# Fitting a nanobody to a bacterial response regulator

The surface this nanobody covers on its target, a bacterial response regulator, is made of helices and neighbouring loops, with greasy side chains set among charged and polar ones.

Target sequence: MKKILIAEDDPMLADIYSRKFEIGGFEVILASTGLEAVNKARETKPDVILLDLVLPEIDGFEALKQIREDKNLDKTKIIISSNLSQEDERQRAEDLGANGFITKANFTPQEMIEKVQEALLDN

Starting nanobody: QVQLQESGGGLVQAGGSLRLSCAASGRTFSDLIMGWFRQAPGKEREFVTAISSLGSATNYADSVKGRFTISRDNAKNTAYLQMNSLKPEDTAVYYCAGTRFIGFKRASAINYWGQGTQVTVSS

A model of the two together, with the target as the first chain:
Amino acid sequence: MKKILIAEDDPMLADIYSRKFEIGGFEVILASTGLEAVNKARETKPDVILLDLVLPEIDGFEALKQIREDKNLDKTKIIISSNLSQEDERQRAEDLGANGFITKANFTPQEMIEKVQEALLDN
Amino acid sequence: QVQLQESGGGLVQAGGSLRLSCAASGRTFSDLIMGWFRQAPGKEREFVTAISSLGSATNYADSVKGRFTISRDNAKNTAYLQMNSLKPEDTAVYYCAGTRFIGFKRASAINYWGQGTQVTVSS
Repeated sequence: MKKILIAEDDPMLADIYSRKFEIGGFEVILASTGLEAVNKARETKPDVILLDLVLPEIDGFEALKQIREDKNLDKTKIIISSNLSQEDERQRAEDLGANGFITKANFTPQEMIEKVQEALLDN
Repeated sequence: QVQLQESGGGLVQAGGSLRLSCAASGRTFSDLIMGWFRQAPGKEREFVTAISSLGSATNYADSVKGRFTISRDNAKNTAYLQMNSLKPEDTAVYYCAGTRFIGFKRASAINYWGQGTQVTVSS
């Protein structure tokens, strides 16, 4: 069973994601702050992280940076989630080692699952 | 394709209550995230509230938390907005909104709009 860590502080989005990924056969782990995301990534070593850019404590970019600095997580796939498609946000996420980028305004929950599944197939 | 029609708007004294309804026609109401936006004179259309497709989770703008309640009845293809403790600042045209996208707080992510219903709160 694939393990996904979802870092999202909006409870409605977290509920939408959890339901869709559970139906998709994932074990779901939730984090509501950037620090919680980093800690749970280290603790659980998920196969993939869906990481929102806007998070309390540390933001998604800082969390991405810290996760990519951990050698035990170097194979974990990370998909950044943003409210708006900003080219500088996309480029910065790629530069920091993200495997994908989702613009919430353009993705359905099903398309988001498909993006995560694509990232897990890529090596 | 979905068509949305609001009802229940009107004039109310400050401190009063109104209940708005949004009736949907067409297919797949139960697949949509439903919500409400509002637009006051001279201002941009702003997010008020949303409810997940199964009704399991909700989100409220800070300005309406504790006073407004969104609900839905999928058997009747209808969403509702109960507005209590109304203030003059709540005066606006209220638009029912439906979307398949996870970015439901952004007007640009909304797939379907109602025609709007006027709510006027007198001091």

Residues are numbered sequentially along each chain, not by an antibody scheme. The nanobody's CDR2 lies against the target helix carrying Met12, Asp15 and Arg19. Its CDR3 runs along the target's Lys104 to Pro109 stretch and also reaches Asp10 and Leu84.

Every structure and outcome here is a computer prediction, and nothing has been measured. Each step mutates the template, meaning the best nanobody so far, and is compared with it.

## The edges of the interface

Step 1 is p.Gly55Asn/p.Arg106Ile. Gly55 in CDR2 has no steady contact, while Arg106 in CDR3 rests on the target's Leu84. Predicted affinity increases, and both mutations enter the template. Asn55 hydrogen-bonds to the target's Asp15 and leans on Arg19, Ile106 meets Asn83, Leu84 and Ala105, and the nanobody's Ser52 picks up Ile16. Either the new polar contact or the greasier packing could be responsible.

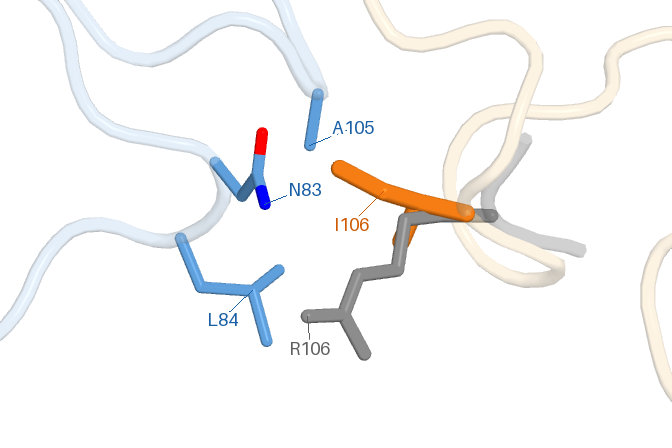
The p.Arg106Ile mutation beside Asn83, Leu84 and Ala105, with the old side chain gray, the new one orange and target residues blue. Throughout, dashed lines are the polar contacts of just the one model drawn; the text goes by what most predictions agree on, which may be fewer bonds.

Step 2, p.Ala109Pro, changes a CDR3 alanine that touches the target's Ala105. The design ranks far lower and is dropped. No reliable binding pose emerges, leaving no contacts to interpret. Proline restricts the backbone and lacks an amide hydrogen, so it may distort the loop.

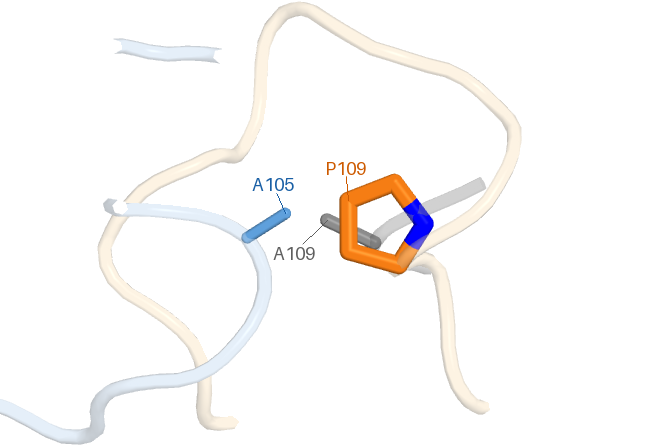
The p.Ala109Pro mutation with the target's Ala105.

## CDR3 and the pocket by Tyr17

Step 3 tries p.Ile102Leu. Ile102 sits against the target's Tyr17, Lys104, Phe107 and Pro109, sharing a backbone hydrogen bond with Phe107. The modelled interaction gets stronger, so Leu102 stays. It keeps those contacts, adds Leu13, Thr108 and Met112, and forms a backbone bond with Lys104 too. Leucine branches farther from the backbone, which probably lets it reach deeper into this hydrophobic pocket.

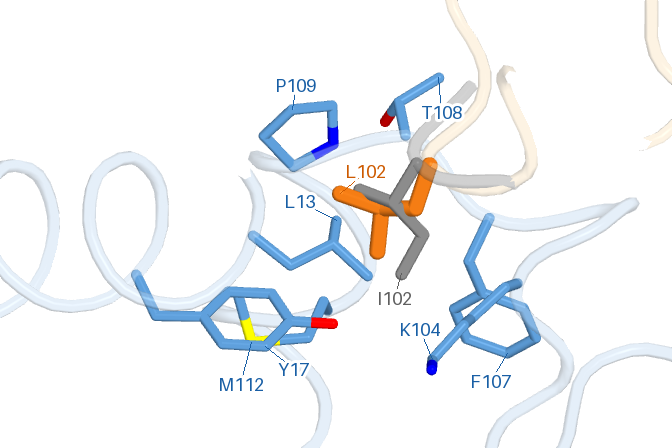
The p.Ile102Leu mutation among Leu13, Tyr17, Lys104, Phe107, Thr108, Pro109 and Met112.

## The helix around Met12

Step 4 combines p.Ile51Tyr/p.Phe104Trp. Ile51 in CDR2 only grazes the target's Met12, whereas Phe104 in CDR3 presses on Met12 and Leu13. Predicted affinity decreases sharply, and neither is kept. Tyr51 gains nothing. Trp104 and Asn55 reach the target's Ile16, but the nanobody's Ile33 loses Met12 and its Ala57 loses Asp15. Extra bulk may shift the loops, though neither mutation can be singled out.

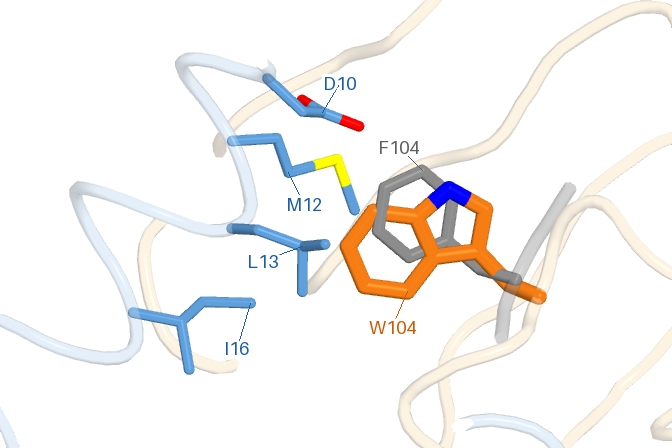
The p.Phe104Trp mutation near Asp10, Met12, Leu13 and Ile16.

Step 5, p.Ser52Phe, replaces a CDR2 serine that brushes the target's Met12 and Ile16. The modelled interaction gets much weaker, and Ser52 remains. The ring settles on Ile16, but the nanobody's Ile33 again comes off Met12, suggesting there is too little room for it.

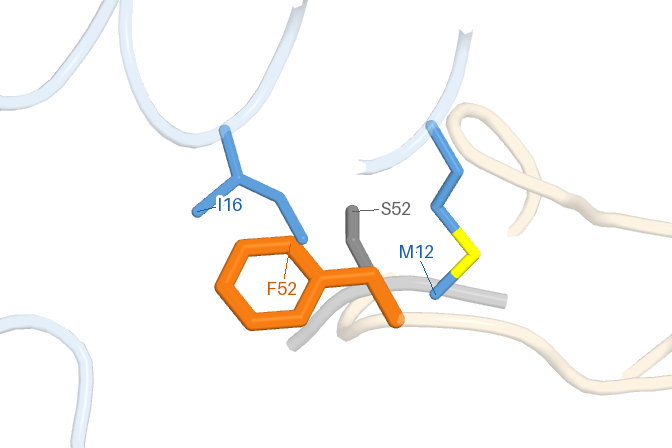
The p.Ser52Phe mutation beside Met12 and Ile16.

## CDR3 along the target's loop

In step 6, p.Leu102Val shortens the residue occupying the pocket lined by the target's Leu13, Tyr17 and Met112. This ranks lower and is discarded. Valine retains Tyr17, Lys104, Pro109 and the backbone bond to Phe107, but gives up Leu13, Thr108, Met112 and the bond to Lys104. The nanobody's Ile33 also leaves Met12. Like isoleucine, valine branches early and seems unable to fill the pocket.

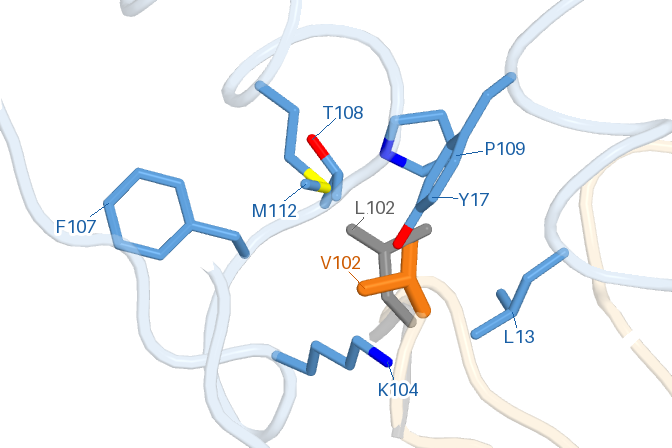
The p.Leu102Val mutation with Leu13, Tyr17, Lys104, Phe107, Thr108, Pro109 and Met112.

Step 7 is p.Phe101Asn, at a ring lying across the target's Ala105, Asn106, Phe107 and Thr108. Predicted affinity decreases, so the template keeps phenylalanine. Asn101 touches only Ala105, hydrogen-bonding to its backbone. That bond apparently cannot replace the ring's broad coverage.

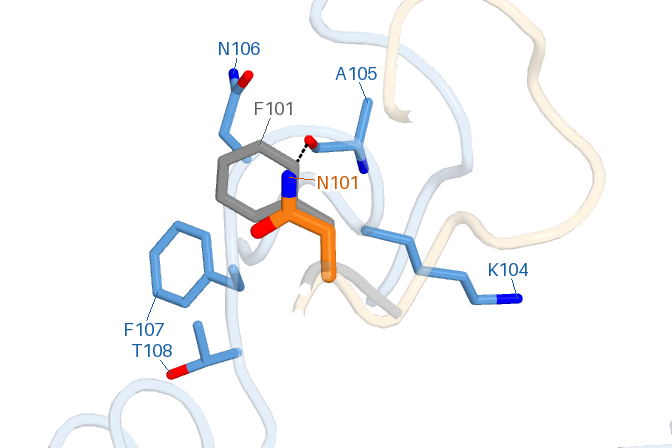
The p.Phe101Asn mutation along the target loop from Lys104 to Thr108.

## Back to Met12

Step 8, p.Phe104Val, removes the ring that contacts the target's Met12 and Leu13. The result ranks much lower and is set aside. Valine scarcely reaches Met12, and the nanobody's Asn59 loses its packing there too. The short side chain probably leaves a hollow against the helix.

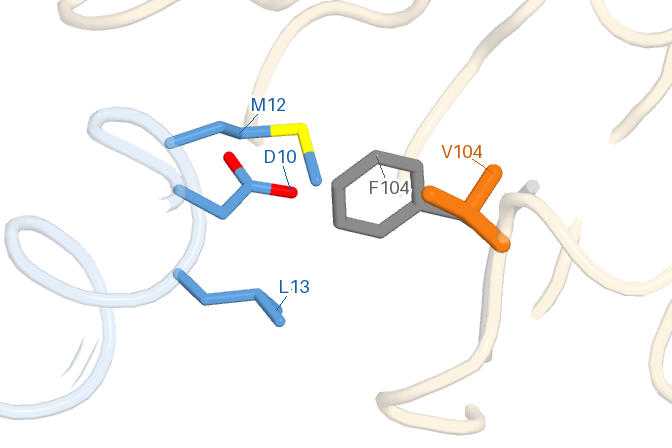
The p.Phe104Val mutation near Asp10, Met12 and Leu13.

Step 9 makes p.Thr58Tyr in CDR2, where threonine has only a glancing contact with the target's Met12. Predicted affinity decreases steeply, and Thr58 is retained. Tyrosine is just as marginal at the interface, so the contacts do not explain the loss.

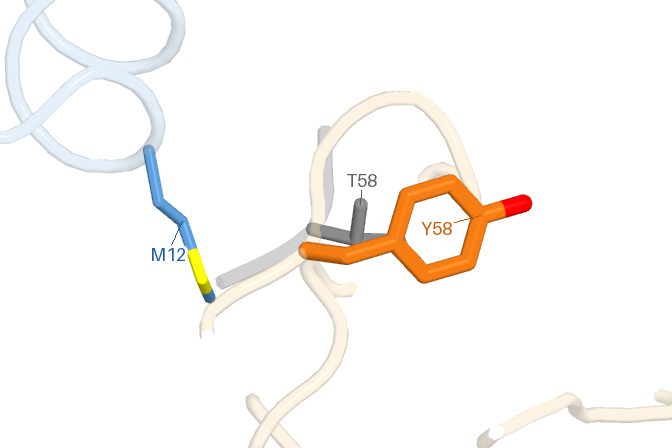
The p.Thr58Tyr mutation with the target's Met12.

## The loop from Lys104 to Thr108

Step 10, p.Phe101Gly, strips away the side chain covering the target's Ala105 to Thr108. The modelled interaction gets far weaker, and the mutation is dropped. Glycine only skims Phe107 and Thr108, and the nanobody's Gly103 loses its backbone bond to the target's Lys104. The ring may therefore steady CDR3 as well as cover the target.

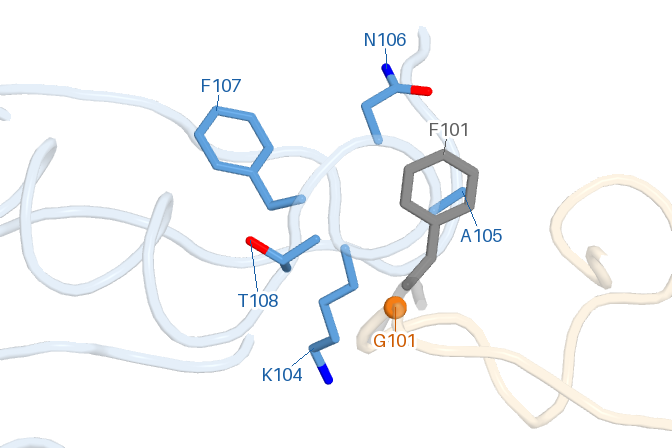
The p.Phe101Gly mutation along the target loop from Lys104 to Thr108.

Step 11 joins p.Phe101Asn/p.Leu102Val, changing both the ring on that loop and the leucine in the adjacent pocket. The pair ranks far lower, leaving the template unchanged. Asn101 bonds to the target's Ala105 backbone and touches Phe107, while Val102 reaches Leu13 but misses Thr108 and Met112. The nanobody's Ala57 also loses Asp15. Each mutation costs something alone, and the losses appear to accumulate.

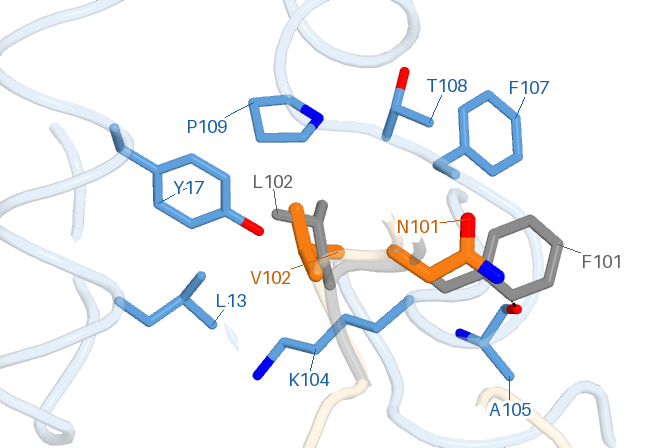
The p.Phe101Asn/p.Leu102Val mutations with Leu13, Tyr17, Lys104, Ala105, Phe107, Thr108 and Pro109.

## The patch at Asn83 and Leu84

Step 12 is p.Ile106Ser, where isoleucine rests on the target's Asn83 and Leu84. Predicted affinity decreases markedly, so Ile106 stays. Serine holds no steady contact, probably being too short and polar to cover Leu84.

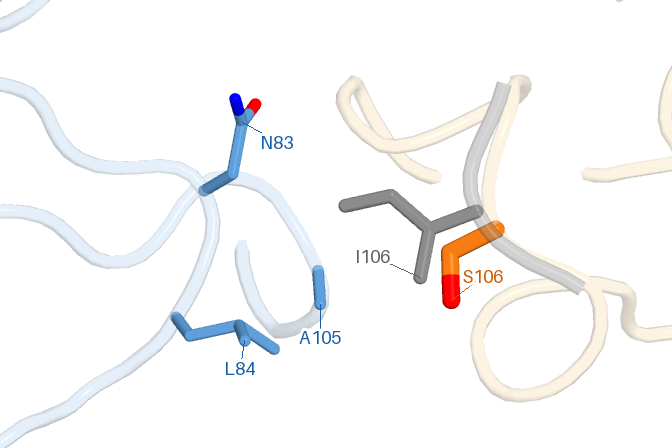
The p.Ile106Ser mutation near Asn83, Leu84 and Ala105.

Step 13, p.Leu54Gly/p.Ile106Ser, replaces the same isoleucine along with a CDR2 leucine that has no lasting target contact. It ranks lower and is not adopted. Gly54 just brushes the target's Arg19, and Ser106 just brushes Leu84. The drop is milder than with serine alone, so glycine may compensate somewhat, though these faint contacts hardly explain how.

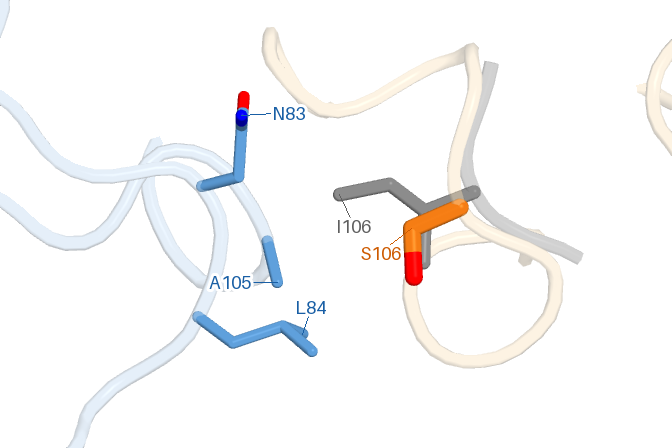
The p.Ile106Ser mutation of this pair, with Asn83, Leu84 and Ala105.

## Around Asp10 and Lys104

Step 14, p.Phe104Tyr, adds a hydroxyl to the ring lying on the target's Met12 and Leu13. The modelled interaction gets stronger, and Tyr104 joins the template. It preserves that packing while touching and hydrogen-bonding to the target's Asp10. The gain likely comes from giving the carboxylate a partner without sacrificing the ring's fit.

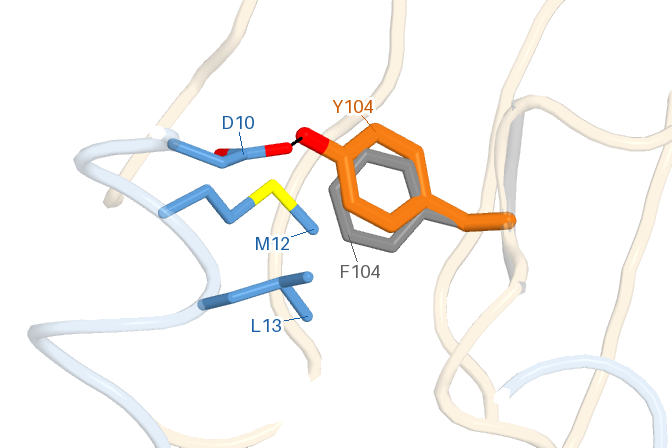
The p.Phe104Tyr mutation beside Asp10, Met12 and Leu13.

Step 15 is p.Ala57Ile/p.Gly103Asp. Ala57 in CDR2 contacts the target's Met12 and Asp15, and Gly103 in CDR3 bonds to the backbone of its Lys104. Predicted affinity decreases greatly, and both are discarded. Ile57 adds Pro11, and Asp103 keeps the backbone bond while meeting Asn83, Lys104 and Ala105. However, the nanobody's Lys105 loses its salt bridge to Asp10, Ala50 loses Met12, and Ile106 loses Asn83. Crowding or the new charge may be responsible, but the two effects cannot be separated.

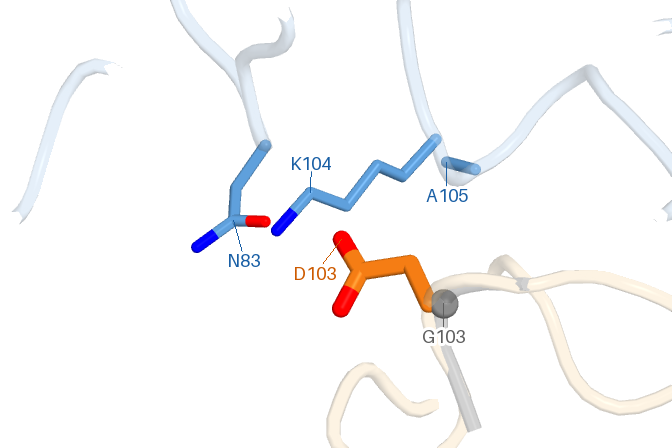
The p.Gly103Asp mutation with Asn83, Lys104 and Ala105.

## What this target wants

The best design is the template from step 14, carrying p.Gly55Asn/p.Ile102Leu/p.Phe104Tyr/p.Arg106Ile. It ranks far higher than the start and has a confidently predicted interface.

Final nanobody: QVQLQESGGGLVQAGGSLRLSCAASGRTFSDLIMGWFRQAPGKEREFVTAISSLNSATNYADSVKGRFTISRDNAKNTAYLQMNSLKPEDTAVYYCAGTRFLGYKIASAINYWGQGTQVTVSS

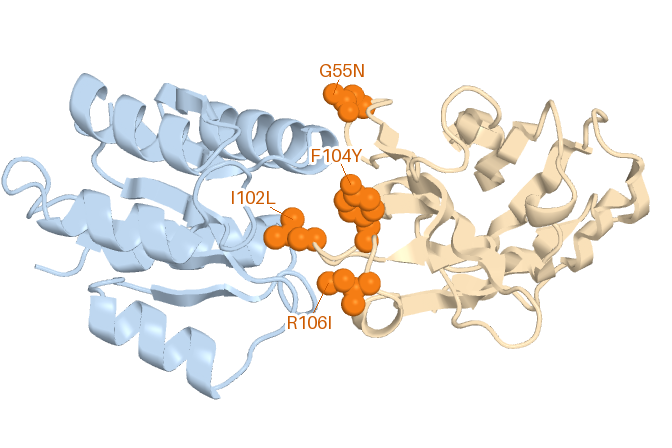
The final complex, with the target pale blue, the nanobody pale orange and side chains that differ from the start as orange spheres.

The predictions favor a CDR3 with an aromatic ring at 101 over the target's loop, leucine at 102 in the pocket, and tyrosine at 104 to cover Met12 and Leu13 while bonding to Asp10. They also favor a sizeable hydrophobic residue at 106 against Leu84. The best design keeps the backbone bonds of the nanobody's Leu102 and Gly103, and its Lys105 and Asn59 both engage the target's Asp10.

In CDR2, the predictions favor compact residues around the target's Met12, with Asn55 resting on Arg19. They disfavor large rings at nanobody positions 52 and 58, proline at 109, and smaller side chains at 101, 102, 104 or 106.